# Substitutions in an antibody Fv against an XRE-family transcriptional regulator

The target, an XRE-family transcriptional regulator: MLDNRLVAPYFPPCHYLAMAGKSFRDRVLAEIKERNISKADLSRRSGVPYHAIDKFLKREGASTNADNARALANVLGLSVDDDQAYEELRELFYQLDEEQRKFLIASVRGLVG

The starting Fv: VH: EVQLVESGGGLIQPGGSLRLSCAASGLTLSDSAISWVRQAPGKGLEWVSVIFDSGSTDYADSVKGRFTISRDNSKNTLYLQMNSLRAEDTAVYYCARSGEDSESWGQGTLVTVSS VL: DIQMTQSPSSLSASVGDRVTITCQASQDISNYLNWYQQKPGKAPKLLIYDSDELQTGVPSRFSGSGSGTDFTFTISSLQPEDIATYYCQQGYNERLTFGQGTRLEIK

Computed backbone of the complex, before any changes:
Amino acid sequence: MLDNRLVAPYFPPCHYLAMAGKSFRDRVLAEIKERNISKADLSRRSGVPYHAIDKFLKREGASTNADNARALANVLGLSVDDDQAYEELRELFYQLDEEQRKFLIASVRGLVG
Amino acid sequence: EVQLVESGGGLIQPGGSLRLSCAASGLTLSDSAISWVRQAPGKGLEWVSVIFDSGSTDYADSVKGRFTISRDNSKNTLYLQMNSLRAEDTAVYYCARSGEDSESWGQGTLVTVSS
Amino acid sequence: DIQMTQSPSSLSASVGDRVTITCQASQDISNYLNWYQQKPGKAPKLLIYDSDELQTGVPSRFSGSGSGTDFTFTISSLQPEDIATYYCQQGYNERLTFGQGTRLEIK
Repeated sequence: MLDNRLVAPYFPPCHYLAMAGKSFRDRVLAEIKERNISKADLSRRSGVPYHAIDKFLKREGASTNADNARALANVLGLSVDDDQAYEELRELFYQLDEEQRKFLIASVRGLVG
Repeated sequence: EVQLVESGGGLIQPGGSLRLSCAASGLTLSDSAISWVRQAPGKGLEWVSVIFDSGSTDYADSVKGRFTISRDNSKNTLYLQMNSLRAEDTAVYYCARSGEDSESWGQGTLVTVSS
Repeated sequence: DIQMTQSPSSLSASVGDRVTITCQASQDISNYLNWYQQKPGKAPKLLIYDSDELQTGVPSRFSGSGSGTDFTFTISSLQPEDIATYYCQQGYNERLTFGQGTRLEIK
């Protein structure tokens, strides 16, 4: 069920597919570039301090707190749930034996392909 | 590496005008929020103004309407136009990029407003 | 504007002492509080950002803590080169305000 929420039920726009598997930080960067939104404009519209946005975006792998993430996601129309769905999938994957993991990977390849 | 160099300070009479410059190297001013911060002799630090990557600006209440921050991206230079100067504007003026790993301050330029 | 009240305004301590400086914001600023060191004739130097994050190259004897409105800066063992004036500064909004400073001297 979670995978269906991350991918549209038919052929989503190309930018959704290009963003699959990217971190929330990378999705924010891509979205502001695509929409030509400055960090200052994002700060004004989200209520997140400019310096918090600048710190978050300037470093590969940076994270931000849940309140700031929600505020940015709301302005940009992004889903923070993508990270939660990935974490749930990771947890479920570790519960599988090797044969089940192979089956899961094959199934996922079929869905991507 | 990153350098910020202020210039344009000097002695001016009250009511006069002066333009400060901050030449940047090793960073692109249009990618950052850059501030002017001043320090009166023997006193603490006072934020004066900021210009953001978007070009939007803000000012301390004590200088609003008299000072104008601007940026020339082709010269990678920040300016502070100071009009209607008062004795209480006497200070060393710094340009600074605030930021944890990328914090940079110039050495400052002295503005003295005196009869 | 967010007012930053720093205490004490001056402080004298011996080499090796633990030194504590406090800063209080007039409203909740989360953890967006920085600490600067300034020596005479020099530009300020950032020591700590976001309340408790040590800037690269800053000795580990410097530390910070706090969130909301009350913040603390500590030097665990004062050294002679720590003679300076220390400032807190809020980074919560675009109007970056400083505390009035704490002048630190060695006895």

The site combines helical residues (Lys39, Ala40, Asp41, Arg44, Tyr50, His51, Ala52, Asp54, Lys55, Lys58, Asn68) with loop residues (Ser38, Pro49, Arg59, Asn65). Binder residues are marked HC (heavy chain) or LC (light chain) and numbered sequentially along each chain; unmarked residues are the target's. Every structure and outcome here comes from computation, not experiment.

Each mutant is built on, and compared with, the best design so far, called the working design.

## Mutant 1

With HC Asp31 to Pro in CDR-H1, and HC Phe52 to Lys and HC Ser54 to Ile in CDR-H2, predicted affinity falls sharply. No reliable complex emerges. Originally the HC Asp31 backbone hydrogen-bonds to Lys39, HC Phe52 rests against Ala40 and Tyr50, and HC Ser54 only grazes the target. Lysine seems a poor replacement for a packed ring, though any of the three could be responsible.

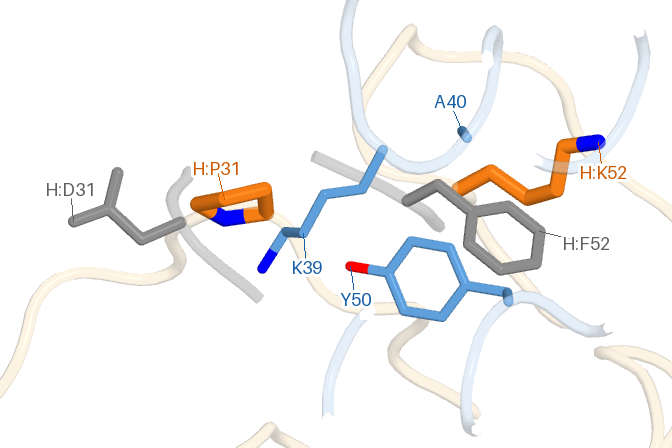
HC Asp31 to Pro and HC Phe52 to Lys near Lys39, Ala40 and Tyr50, with old side chains gray, new ones orange and target residues blue. Here and below, any dashes link polar atoms that lie close in one sampled model; the text goes by what most predictions agree on, which may be fewer bonds.

## Mutant 2

In our computational screen, HC Ser54 to Asp, with HC Gly99 to Arg and HC Glu100 to Gly in CDR-H3, is predicted to strengthen binding. HC Asp54 hydrogen-bonds to Ser38 and forms a salt bridge with Arg44, which HC Ser56 now also reaches. HC Arg99 pairs with the target's Asp54 and lies against Lys58, albeit near the like-charged Lys39. The new charge pairs plausibly outweigh the packing lost between HC Glu100 and Lys55 and between HC Asp101 and Arg59. This becomes the working design.

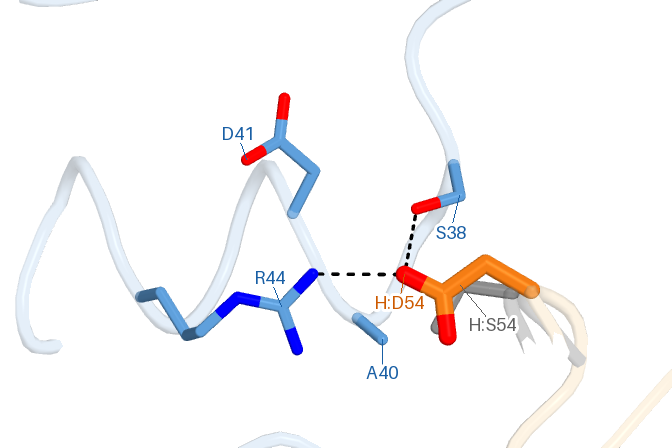
HC Ser54 to Asp beside Ser38, Asp41 and Arg44.

## Mutant 3

For HC Ala33 to Trp (CDR-H1), HC Ser102 to Val (CDR-H3) and LC Tyr49 to His (framework), the affinity forecast is steeply down. The tryptophan still meets Tyr50, but alanine's backbone hydrogen bond to it is gone, perhaps because the bulk holds the main chain away. LC His49 only brushes Lys55, where tyrosine packed. Neither residue at HC 102 makes lasting contact.

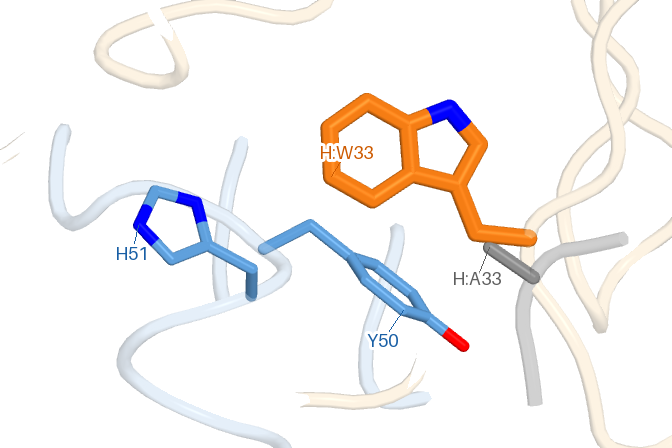
HC Ala33 to Trp beside Tyr50 and His51.

## Mutant 4

Given HC Arg99 to Val, HC Asp101 to Trp (CDR-H3) and LC Tyr32 to Gln (CDR-L1), modelled affinity decreases. The salt bridges from HC 99 to Asp54 and from HC 101 to Lys58 disappear, though the tryptophan keeps contact with Lys55. LC Tyr32 covered Pro49 and Ala52 and hydrogen-bonded to Asn68; glutamine bonds to His51 instead, apparently too little compensation.

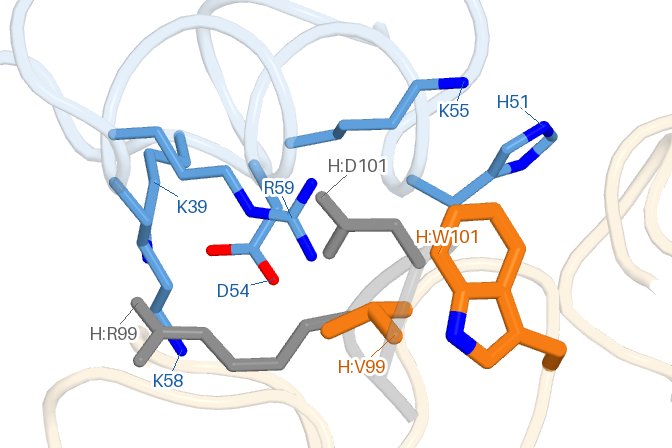
HC Arg99 to Val and HC Asp101 to Trp near Asp54, Lys55 and Lys58.

## Mutant 5

HC Asp31 to Gln with LC Tyr32 to Trp is predicted to weaken binding greatly. The backbone bond from HC 31 to Lys39 survives. Tryptophan settles against His51 and Ala52, giving up Pro49 and Asn68. That suggests tyrosine's size and hydroxyl suit this spot, although removing an acid near a basic surface may also cost something.

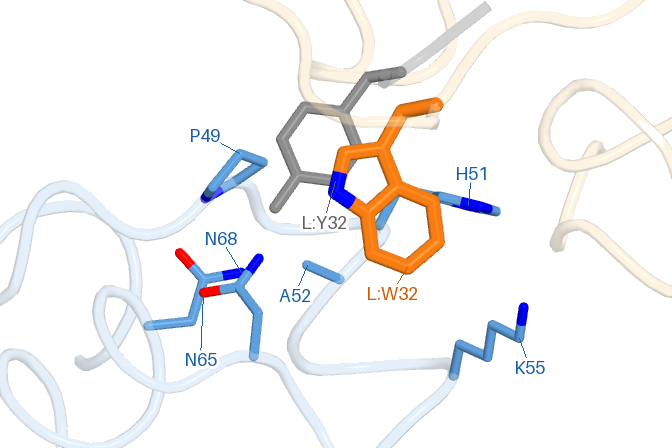
LC Tyr32 to Trp among Pro49, His51, Ala52 and Asn68.

## Mutant 6

The combination of HC Phe52 to Trp, HC Asp53 to Ile (CDR-H2) and LC Tyr32 to Phe comes out far worse in predicted affinity. Its placement is too uncertain to read contacts. In the working design, HC Asp53 hydrogen-bonds to Tyr50 and to the backbone of Lys39 and Ala40. Those two begin a helix, where exposed amides typically welcome a carboxylate. Isoleucine cannot accept such bonds, and phenylalanine at LC 32 has no hydroxyl for Asn68.

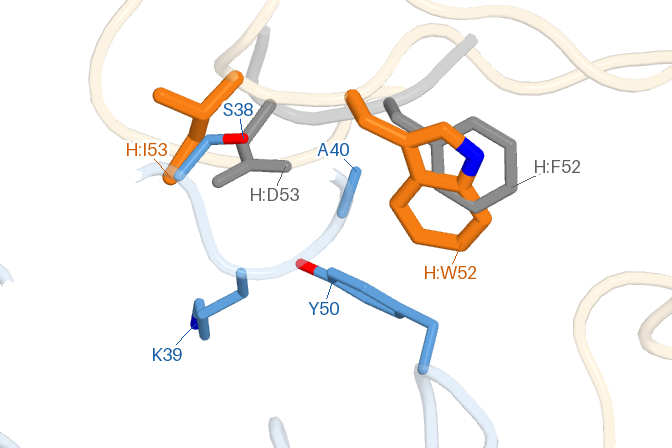
HC Asp53 to Ile and HC Phe52 to Trp near Lys39, Ala40 and Tyr50.

## Mutant 7

With HC Ser32 to Pro (CDR-H1), HC Asp53 to Tyr and LC Gly91 to Ser (CDR-L3), expected affinity drops a long way. Again the model finds no dependable binding mode. The serine and glycine being replaced hardly touch the target, so suspicion falls on the lost carboxylate, though either of the other substitutions could distort its loop.

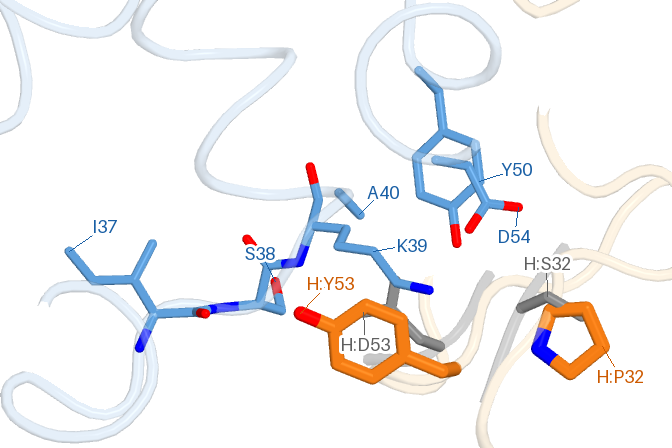
HC Asp53 to Tyr and HC Ser32 to Pro, superposed near Lys39, Ala40 and Tyr50.

## Mutant 8

The screen predicts that HC Asp53 to Glu, HC Asp54 to Gln and HC Gly100 to His together weaken binding severely. There is no trustworthy structure to inspect. Chemically, glutamate keeps the charge at HC 53, glutamine cannot form the salt bridge to Arg44, and histidine adds bulk where glycine skimmed His51.

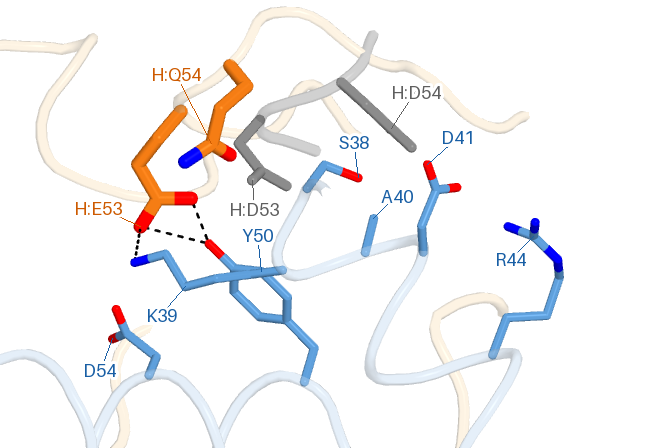
HC Asp53 to Glu and HC Asp54 to Gln near Ser38, Lys39, Ala40 and Arg44.

## Mutant 9

For HC Asp58 to Gln (CDR-H2) and HC Arg99 to Pro, the affinity forecast is up. Proline packs against His51, giving up the Asp54 salt bridge but removing the positive charge near Lys39. HC 58 makes no stable contact in either form. Elsewhere, LC Glu94 in CDR-L3 gains a salt bridge to Arg44, while HC Asp53 loses its hydrogen bond to Tyr50. The gain may be partly indirect, and both substitutions enter the working design.

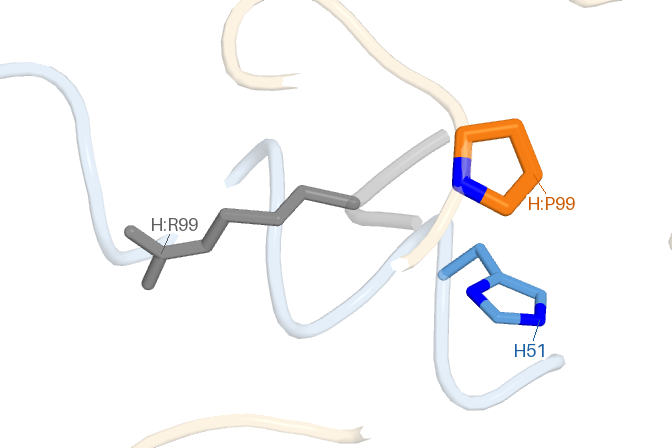
HC Arg99 to Pro, superposed beside His51.

## Mutant 10

Given LC Tyr32 to Arg and LC Asp50 to Ser (CDR-L2), predicted affinity declines steeply. Arginine keeps Pro49 and Asn68 but loses Ala52, and serine abandons the salt bridge to Lys55. Together they make the light chain more positive, which probably sits badly against this lysine-rich helix.

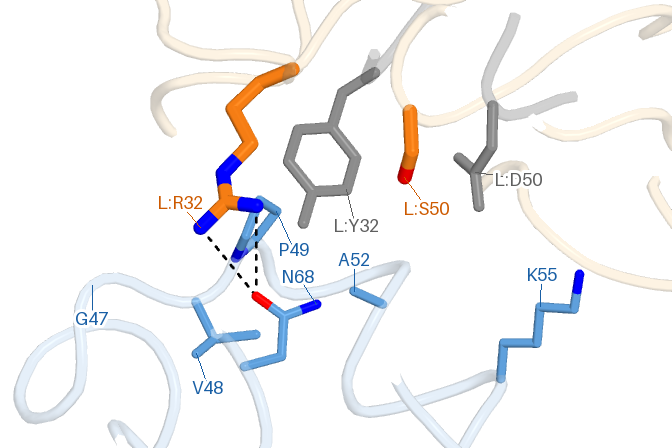
LC Tyr32 to Arg and LC Asp50 to Ser near Pro49, Ala52, Lys55 and Asn68.

## Mutant 11

HC Asp53 to Glu with HC Ser98 to Gly (CDR-H3) is predicted to leave binding about the same. Glutamate keeps the bonds to the Lys39 and Ala40 backbone and restores the one to Tyr50, while glycine loses serine's packing and hydrogen bond with His51. The effects may cancel. Glutamate therefore looks tolerable, pointing to the other substitutions in mutant 8. The working design is unchanged.

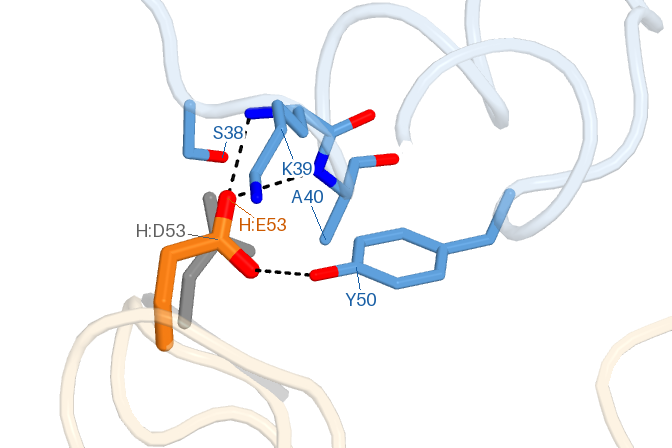
HC Asp53 to Glu beside Lys39, Ala40 and Tyr50.

## Mutant 12

The set of HC Ala33 to Lys, HC Asp53 to Tyr and LC Leu96 to Ser (CDR-L3) registers a large loss in computed affinity. The complex cannot be modelled with confidence. The original residues engage Tyr50, the Lys39 and Ala40 backbone, and His51, so several supports may fail at once.

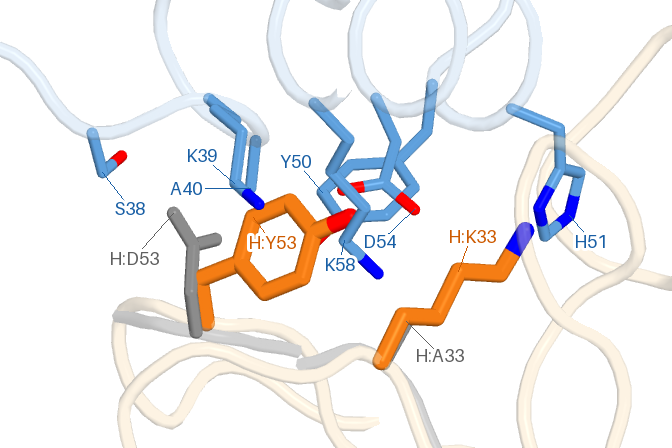
HC Asp53 to Tyr and HC Ala33 to Lys, superposed near Lys39, Tyr50 and His51.

## Mutant 13

With HC Ala33 to Leu, HC Asp53 to Asn and LC Tyr92 to Val (CDR-L3), modelled affinity falls heavily. Leucine touches Tyr50 without the backbone bond, as tryptophan did. Asparagine, despite resembling aspartate in shape, loses the bonds to Lys39 and Ala40, hinting that charge matters here. HC Asp31 also lets go of Lys39, HC Phe52 of Tyr50, and LC Tyr49 of Lys55. LC 92 merely grazes Pro49 either way.

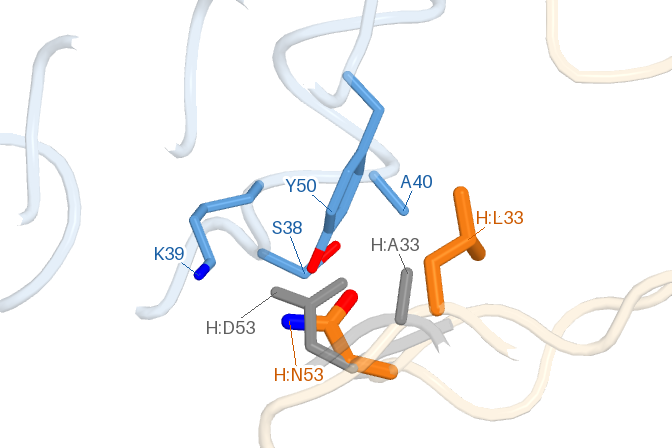
HC Asp53 to Asn and HC Ala33 to Leu near Lys39, Ala40 and Tyr50.

## Mutant 14

In the screen, HC Ser56 to Glu (CDR-H2), HC Pro99 to Arg and LC Leu96 to Tyr are predicted to strengthen binding. Glutamate packs against Arg44 where serine hydrogen-bonded, adding negative charge nearby. Arginine leaves His51 and recovers Asp54 and Lys58, still close to Lys39. Tyrosine takes over leucine's contact with His51, and HC Asp101 replaces LC Tyr49 against Lys55. All three are carried forward. Since swaps in both directions at HC 99 accompany gains, neither arginine nor proline is shown to be superior.

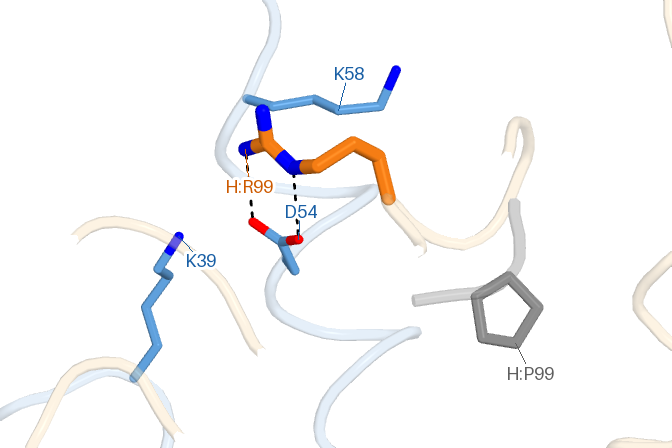
HC Pro99 to Arg, superposed near Lys39, Asp54 and Lys58.

## Mutant 15

For HC Asp54 to Ser, HC Arg99 to Gly and HC Gly100 to Tyr, the affinity forecast is sharply down. The tyrosine lies along His51, Asp54, Lys55 and Lys58 and hydrogen-bonds to Asp54, and HC Glu56 picks up a salt bridge to Arg44. These seemingly cannot replace the bonds from HC Asp54 to Ser38 and Arg44, the salt bridge from HC Arg99, and the packing of HC Asp101 against Lys55.

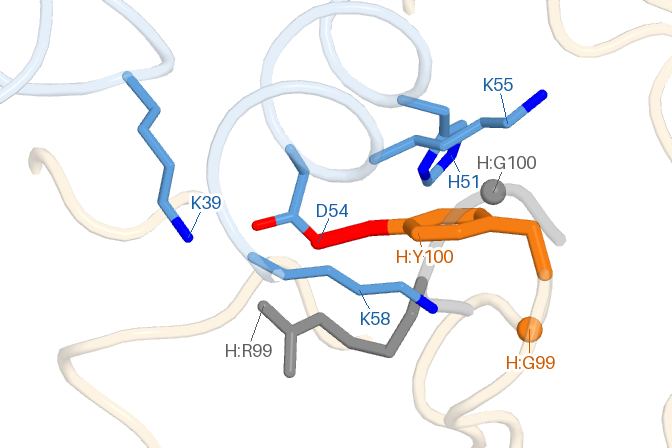
HC Gly100 to Tyr and HC Arg99 to Gly near His51, Asp54, Lys55 and Lys58.

## Mutant 16

Given HC Ala33 to Gly, LC Tyr49 to Arg and LC Tyr96 to Met, expected affinity decreases greatly. Glycine keeps the backbone bond to Tyr50 but loses the packing, and methionine slips off His51. The arginine only brushes His51, as tyrosine did Lys55. New contacts form with His51 and Asp54, but packing against Arg44, Lys55 and Lys58 is lost, suggesting a shifted, poorer fit.

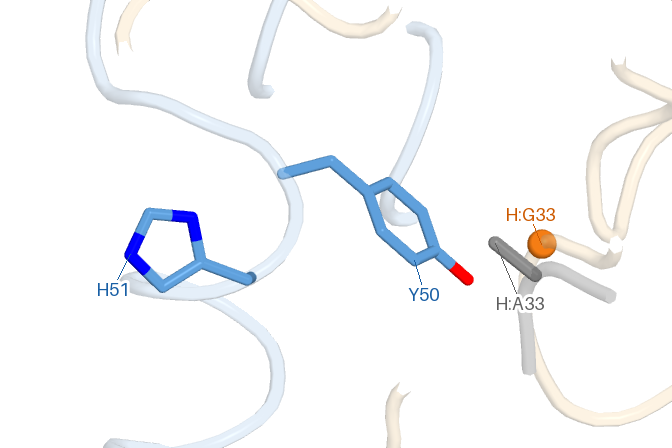
HC Ala33 to Gly beside Tyr50 and His51.

## Mutant 17

HC Asp31 to Ser, HC Ser32 to Asn and LC Asp50 to His are predicted to weaken binding substantially. The backbone bond to Lys39 persists, and asparagine gains a hydrogen bond to Lys58. Histidine, however, rests on Ala52 instead of pairing with Lys55. As in mutant 10, that broken salt bridge is a likely contributor, here alongside the loss of a second acid.

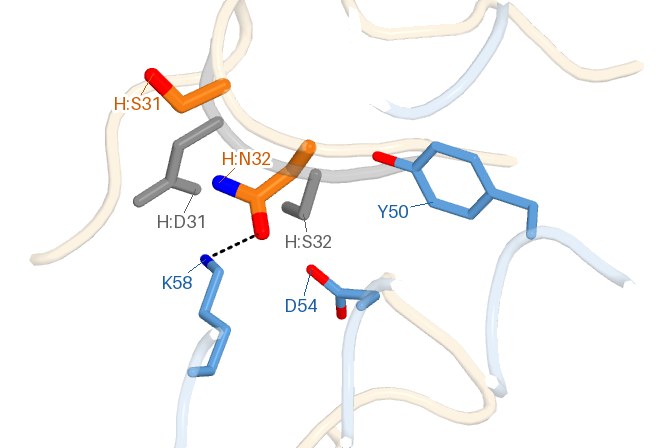
HC Asp31 to Ser and HC Ser32 to Asn near Tyr50, Asp54 and Lys58.

## What this target wants

The best design is mutant 14: VH: EVQLVESGGGLIQPGGSLRLSCAASGLTLSDSAISWVRQAPGKGLEWVSVIFDDGETQYADSVKGRFTISRDNSKNTLYLQMNSLRAEDTAVYYCARSRGDSESWGQGTLVTVSS VL: DIQMTQSPSSLSASVGDRVTITCQASQDISNYLNWYQQKPGKAPKLLIYDSDELQTGVPSRFSGSGSGTDFTFTISSLQPEDIATYYCQQGYNERYTFGQGTRLEIK

It differs from the start by HC Ser54 to Asp, HC Ser56 to Glu, HC Asp58 to Gln, HC Gly99 to Arg, HC Glu100 to Gly and LC Leu96 to Tyr. Its interface is confidently modelled, and its predicted binding is far better than the starting Fv's.

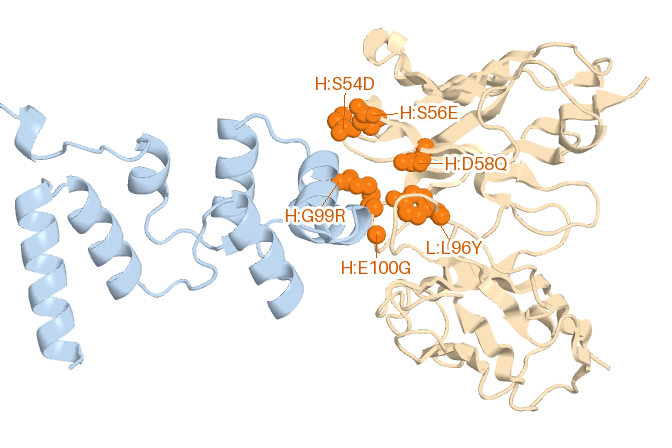
The final complex, with the target pale blue, the binder pale orange and side chains that differ from the start as orange spheres.

Substitutions always came in groups, so individual preferences are inferences. The predictions favor acids facing this largely basic site: aspartate or glutamate at HC 53 for the Lys39 and Ala40 backbone, HC Asp54 and LC Glu94 for Arg44 with HC Glu56 alongside, HC Asp101 for Lys58 and Arg59, and LC Asp50 for Lys55. HC Arg99 complements the target's Asp54, although proline also serves there.

Among the uncharged contacts, they favor a small HC Ala33 and an aromatic HC Phe52 against Tyr50, LC Tyr32 spanning Pro49, Ala52 and Asn68, and tyrosine or leucine at LC 96 against His51. They argue against neutralizing HC 53, HC 54 or LC 50, enlarging or removing the HC 33 side chain, replacing LC Tyr32, and trading salt bridges for bulk in CDR-H3.